A binder for this site on the DUF1415 domain-containing protein from Porticoccus faces a mixed chemical problem. Oily side chains lie among charged and polar groups, so the binder must bury the former without stranding the latter away from water or hydrogen-bond partners. Our candidate is a nanobody.

Target: MPQTRPPSHEWVTKQVKHWLETIVVGLNLCPFAKRELVKDRIRFFVSAATNEEMLVCDLEAELERLDRDPSIETTLIIHPQVLEDFFDYQQFLIWADQVLKRMGFRGVFQIASFHPDYQFLNSVEHAPGNYTNRSPYPMLHLLREDSLANAIANYPDTDKIPERNIARLESLEPEELRALFFTARQHSEAPSDN

Starting nanobody: EVQLVESGGGLVQPGGSLRLSCAASGFTLSSYYMSWVRQAPGKGLEWIGRISKDGSTDYNPSLKSLVTISRDNSKNTLYLQMNSLRAEDTATYYCAREKPLNLGMFGTFSIWGQGTTVTVSS

A model of the two together, with the target as the first chain:
Amino acid sequence: MPQTRPPSHEWVTKQVKHWLETIVVGLNLCPFAKRELVKDRIRFFVSAATNEEMLVCDLEAELERLDRDPSIETTLIIHPQVLEDFFDYQQFLIWADQVLKRMGFRGVFQIASFHPDYQFLNSVEHAPGNYTNRSPYPMLHLLREDSLANAIANYPDTDKIPERNIARLESLEPEELRALFFTARQHSEAPSDN
Amino acid sequence: EVQLVESGGGLVQPGGSLRLSCAASGFTLSSYYMSWVRQAPGKGLEWIGRISKDGSTDYNPSLKSLVTISRDNSKNTLYLQMNSLRAEDTATYYCAREKPLNLGMFGTFSIWGQGTTVTVSS
């Protein structure tokens, strides 16, 4: 009988890169993303964590790495095996902020959130605007505050990005929208030939 | 250091009122959108409302008649006034600073307070 295998770290990374290229860049959801992708300055780190404590350890290690290695502009911690429930993920973001505080990194780094079931707190589940943060896997995006401030200063319409993204996402048919954002969410393997 | 500290929680009788405070240090409150969020025991996070940089407010429609958010810039302090409290308002209450760049809707936060607990019980 065929058996489903968990996706490899290489496959997970490919799926996230594809999402960045086709959705984030392709729909121009983040006008800064293309430059970083082309310059190969995004670190894709696939976490093996299966519980929140292990994820905190990975978060701490990746924050330290980002702090000491200026060749990394930004890091995506992709955590397929922990916080699969969005509400648990949302709760964890409070703890992640405390990690930043404890390490002295408030004001140096910030953590952006992405999840397959993302729902903004002031939104309903089906609102198209939620899709700006719906990724193939749960992720923590580590950003340099000074890079973010510089990007904002050099892009005169950052205040209008949310409304443009919402309008663009609303222009898609609901089934089309779901298909674009969920194609990599489930992973299944061809039958095993043991 | 950047910090948010909530206070004013405690035990209150049903029908009562309570004002929570959130003191900010290390940044100017009026430079950011600020929110109140609560979490009842065993439940997920529930957004209460926010105050914008210019002082205008926006509320969760289900709570709008029960709460008022205000800010005192001279004390760098955010407030949540709650009235006609009921047992279901028992929760931990957080203030949170919104991120300056959002791709979609608002309601993502970079800085959280530790929370203050409100218990509504006779």

All structures and effects on binding here are a computer model's judgments, not measurements. Numbering is sequential along each chain, with no antibody scheme.

Initially, the nanobody's framework meets target Ile94, Asp97 and Leu121, while its CDR3 loop reaches target Cys30, Phe32 and Thr132. Each round mutates the reference, meaning the best design so far.

Q: Binder Gly107 grazes target Leu121, and binder Ile111 rests on target Arg106. Would phenylalanine in place of Gly107 and lysine in place of Ile111 improve our design?

A: No, a large predicted setback. No reliable pose emerges, so contacts cannot show which mutation is responsible.

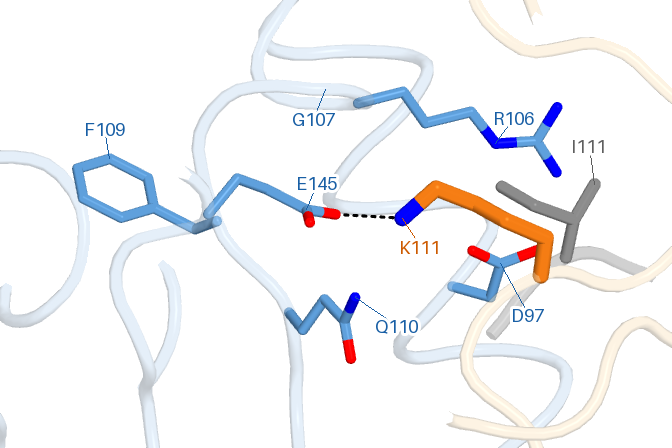
Lysine in place of Ile111 near target Asp97 and Arg106, with the old side chain gray, the new orange and target residues blue. In every panel, a dashed line is a polar contact in that particular model; the text goes by what most predictions agree on, which may be fewer bonds.

Q: Binder Leu103 touches target Cys30 and makes a backbone hydrogen bond to target Asn165; binder Thr108 leans on target Phe120. Do valine in place of Leu103 and leucine in place of Thr108 raise, lower or preserve binding?

A: They lower predicted binding. The valine only brushes target Ile152, and the leucine finds no steady partner. Either loss could matter.

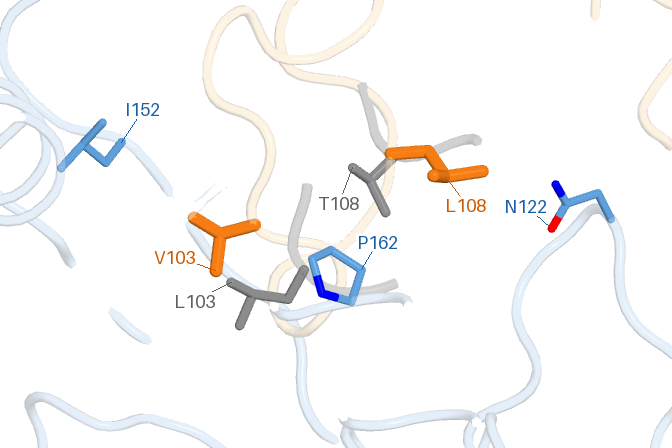
Valine in place of Leu103 and leucine in place of Thr108, near target Asn122, Ile152 and Pro162.

Q: Binder Pro100 hardly reaches target Gln110. What does leucine in place of Pro100 do to binding?

A: It strengthens predicted binding and enters the reference. The leucine lies against target Leu148, and its backbone hydrogen-bonds to target Gln110. Unlike proline, it offers a backbone NH and a projecting oily side chain, and both plausibly help.

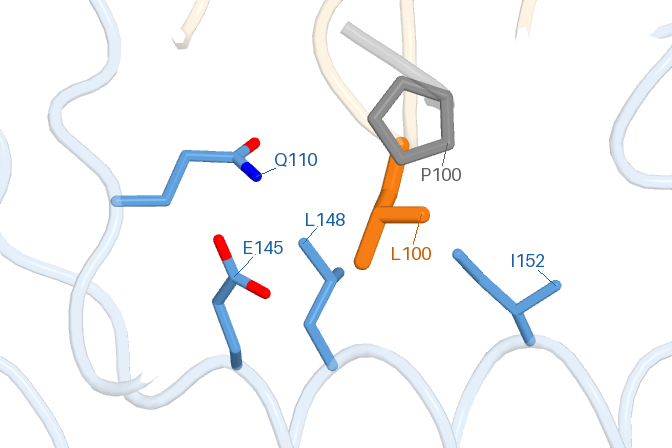
Leucine in place of Pro100, near target Gln110 and Leu148.

Q: Binder Leu103 engages target Cys30 and Asn165; binder Ser110 touches target Gln110. Would valine in place of Leu103 and glycine in place of Ser110 improve the reference?

A: No, the prediction is a lateral change. Valine keeps both partners and adds target Leu29 and Ile161, perhaps offsetting the contact glycine gives up. Ties leave the reference unchanged.

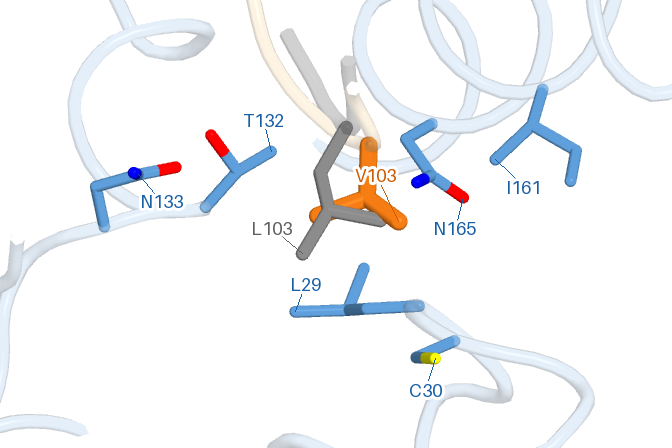
Valine in place of Leu103, near target Leu29, Cys30 and Ile161.

Q: Starting from those same contacts, do phenylalanine in place of Leu103 and arginine in place of Ser110 raise, lower or preserve binding?

A: They lower predicted binding sharply. The pose shifts, phenylalanine keeps target Cys30 but loses the bond to target Asn165, and arginine merely skims target Asp97. One or both may be too bulky.

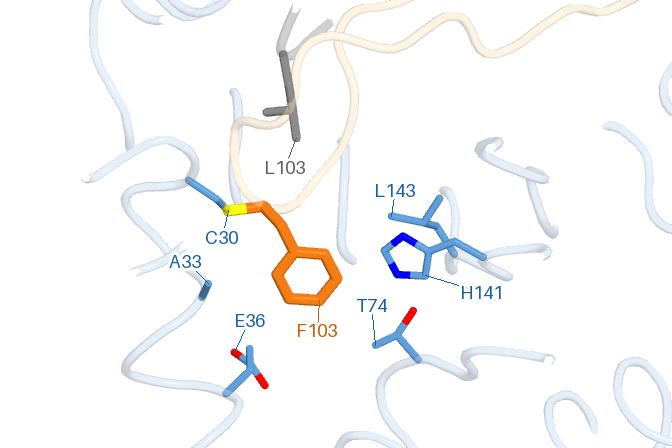
Phenylalanine in place of Leu103, near target Cys30, Ala33 and His141.

Q: Binder Asn102 brushes target Ile161 and Pro162. What does glutamate in place of Asn102 do to binding?

A: Nothing notable; predicted binding holds steady. Glutamate grazes the same pair and target Phe120, suggesting that this side chain contributes little.

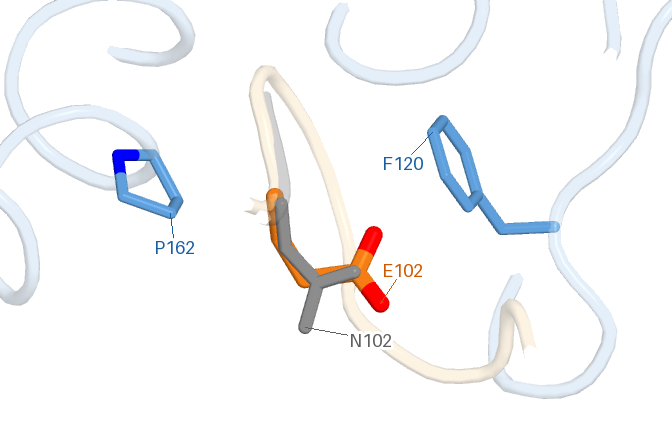
Glutamate in place of Asn102, near target Phe120 and Pro162.

Q: Binder Phe109 sits against target Leu121. Would isoleucine in place of Phe109 improve the reference?

A: No, it is computed to be a sideways step. Isoleucine makes no lasting contact, but the binder's Val37 and Trp47 may cover that target leucine well enough.

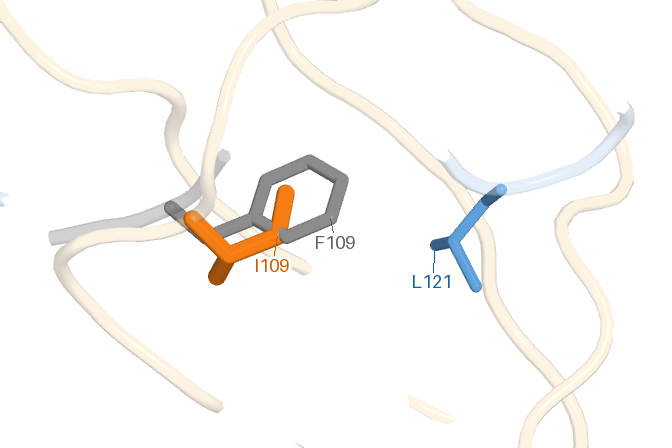
Isoleucine in place of Phe109, near target Leu121.

Q: Binder Ser110 rests on target Gln110. Does asparagine in place of Ser110 raise, lower or preserve binding?

A: It lowers predicted binding. Asparagine only skims target Asp97, Gln110 and Glu145, and binder Lys99 loses its packing against that glutamine. Since glycine is tolerated in a pair, this spot probably suits small residues.

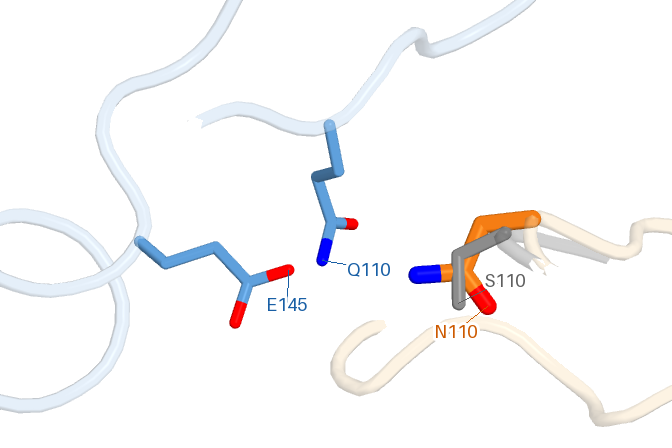
Asparagine in place of Ser110, near target Gln110 and Glu145.

Q: Binder Met105 lies against target Phe120, Ser123 and Ile166. What does glycine in place of Met105 do to binding?

A: It strengthens predicted binding and is carried forward. Glycine only grazes target Phe120, Asn122 and Pro162, while binder Leu103 gains contact with target Thr132. The loop may settle more comfortably, though contacts alone do not explain the gain.

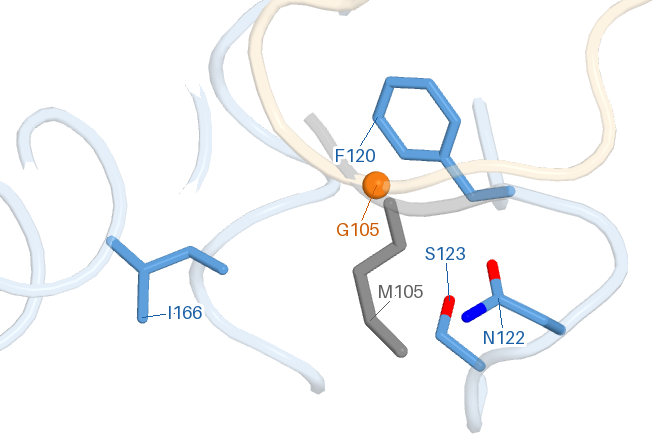
Glycine in place of Met105, near target Phe120, Ser123 and Ile166.

Q: The backbone of binder Gly104 hydrogen-bonds to target Thr132. Would isoleucine in place of Gly104 improve the reference?

A: No, a major predicted setback. Isoleucine reaches target Val24 and Phe114, but the pose moves and the backbone bonds to target Thr132 and Asn165 disappear. The original pose probably leaves no room for this side chain.

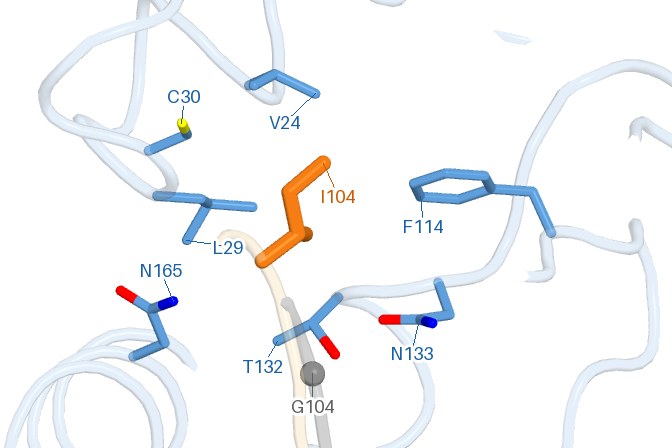
Isoleucine in place of Gly104, near target Val24, Phe114 and Thr132.

Q: Binder Gly104 bonds to target Thr132, while binder Gly107 brushes target Leu121 and Asn122. Do leucine in place of Gly104 and arginine in place of Gly107 raise, lower or preserve binding?

A: They greatly lower predicted binding. Both make only glancing contacts, the bond to target Thr132 goes, and binder Phe106 releases target Asn122. The mutations' separate shares are unknown.

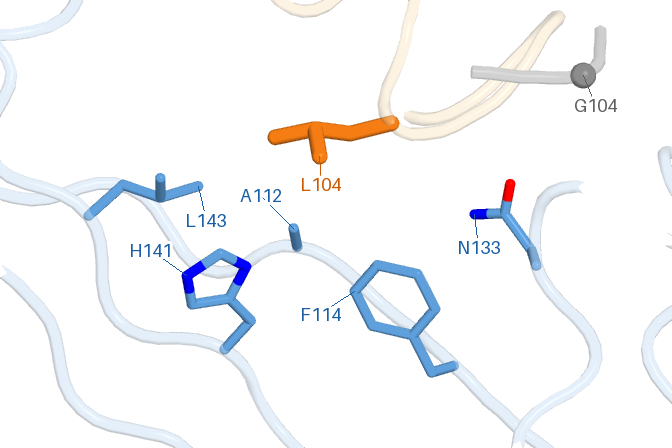
Leucine in place of Gly104, near target Phe114 and Asn133.

Q: What does glutamine in place of Gly104, the binder's link to target Thr132, do to binding?

A: It weakens predicted binding severely. That hydrogen bond fades to a faint touch, and binder Phe106 loses its bond to target Asn122. With polar and oily replacements both faring badly, glycine's tiny size or backbone freedom is the likely requirement.

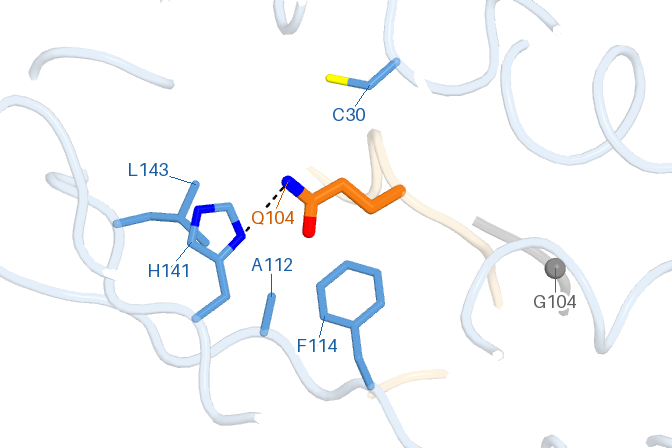
Glutamine in place of Gly104, near target Cys30, Ala112 and Phe114.

Q: Binder Leu100 now rests on target Ile152, and binder Leu103 engages target Cys30, Thr132 and Asn165. Would tryptophan in place of Leu100 and isoleucine in place of Leu103 improve the reference?

A: No, a large setback is predicted. Yet tryptophan meets target Ala149 and Ile152, and isoleucine keeps all three partners and adds target Leu29. The contacts leave this result unexplained.

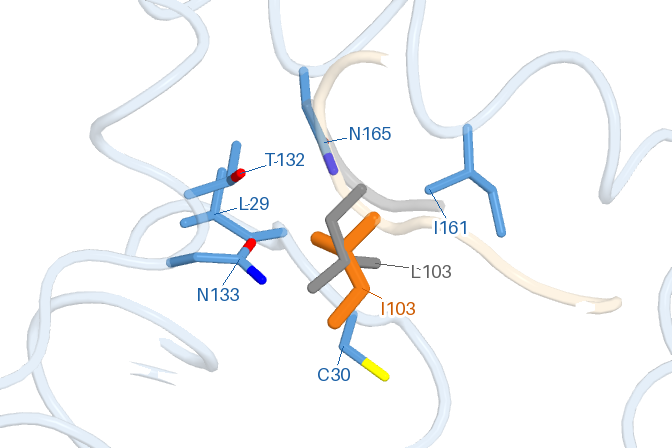
Isoleucine in place of Leu103, near target Leu29, Cys30 and Thr132.

Q: Binder Lys99 hydrogen-bonds to the backbone of target Ile111, and binder Thr108 touches target Phe120. Do leucine in place of Lys99 and glutamate in place of Thr108 raise, lower or preserve binding?

A: They raise predicted binding, and both join the reference. Leucine nestles against target Gln110 and Ala112, while glutamate hydrogen-bonds to target Ser113 and Asn133. Either the packing or the new bonds could be responsible.

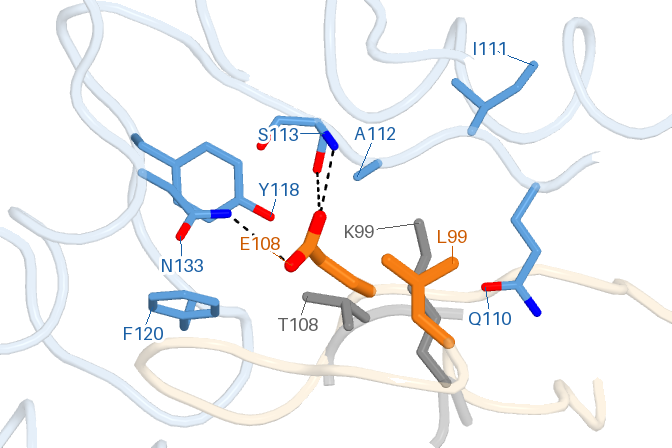
Leucine in place of Lys99 and glutamate in place of Thr108, near target Gln110, Ala112, Ser113 and Asn133.

Q: Binder Glu108 bonds to target Ser113 and Asn133. What does restoring threonine in place of Glu108 do to binding?

A: Little; predicted binding holds steady, and the reference keeps glutamate. Threonine trades those bonds for contact with target Phe120. This points to binder Leu99 as the main source of the preceding gain, perhaps because leucine is cheaper to bury than charged lysine.

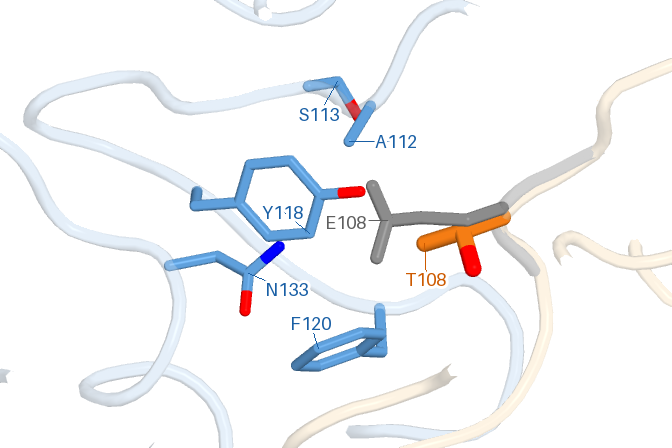
Threonine in place of Glu108, near target Ser113, Phe120 and Asn133.

Q: Binder Gly105 lightly touches target Phe120, Asn122 and Pro162. Would arginine in place of Gly105 improve the reference?

A: No, the predicted change is lateral. Arginine lies along target Phe120 and Ile166, much like the original methionine. A long side chain can evidently fit, so size alone is unlikely to explain glycine's advantage over methionine.

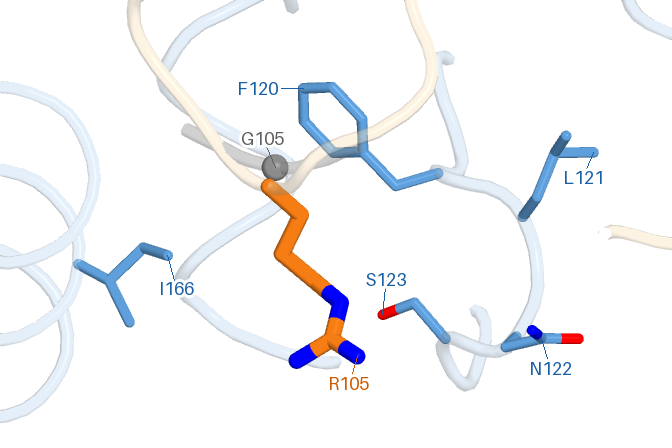
Arginine in place of Gly105, near target Phe120 and Ile166.

The best design carries leucine in place of both Lys99 and Pro100, glycine in place of Met105 and glutamate in place of Thr108. It is predicted to bind far better than the starting nanobody, with a confidently modelled interface.

Final nanobody: EVQLVESGGGLVQPGGSLRLSCAASGFTLSSYYMSWVRQAPGKGLEWIGRISKDGSTDYNPSLKSLVTISRDNSKNTLYLQMNSLRAEDTATYYCARELLLNLGGFGEFSIWGQGTTVTVSS

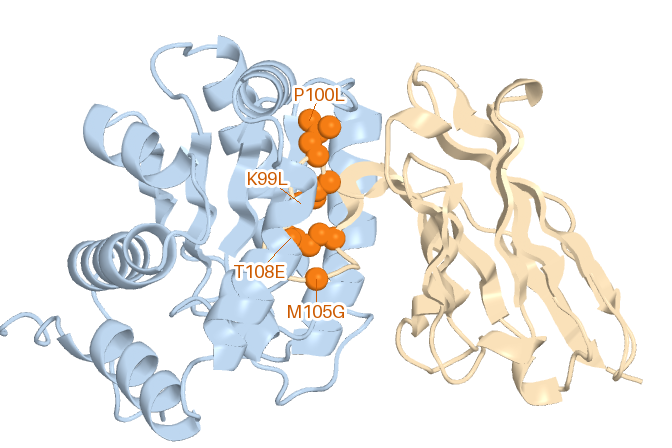
The final complex, with the target pale blue, the binder pale orange and the mutated side chains as orange spheres.

For this target, the predictions favor a CDR3 that combines medium-sized oily side chains with backbone hydrogen bonds. Binder Leu99 covers target Gln110 and Ala112, binder Leu100 and Leu101 share target Leu148, and binder Leu103 meets target Cys30 and Asn165. They strongly favor glycine at binder position 104, bonded to target Thr132, and lean toward a small residue at 110. The binder's Leu45, Trp47 and Trp112 add framework packing, and its Lys53 and Arg97 form salt bridges with target Asp159 and Glu145, though these five, like binder Leu101, go untested.

There is latitude at binder positions 102 (asparagine or glutamate), 105 (glycine or arginine), 108 (glutamate or threonine) and 109 (phenylalanine or isoleucine). The predictions disfavor proline at 100, methionine at 105, asparagine at 110, every replacement tried at 104 and probably lysine at 99. Aromatics at 100 or 103, bulk at 107, leucine at 108, arginine at 110 and lysine at 111 also warrant caution, although each fares poorly only as part of a pair and is never tested alone.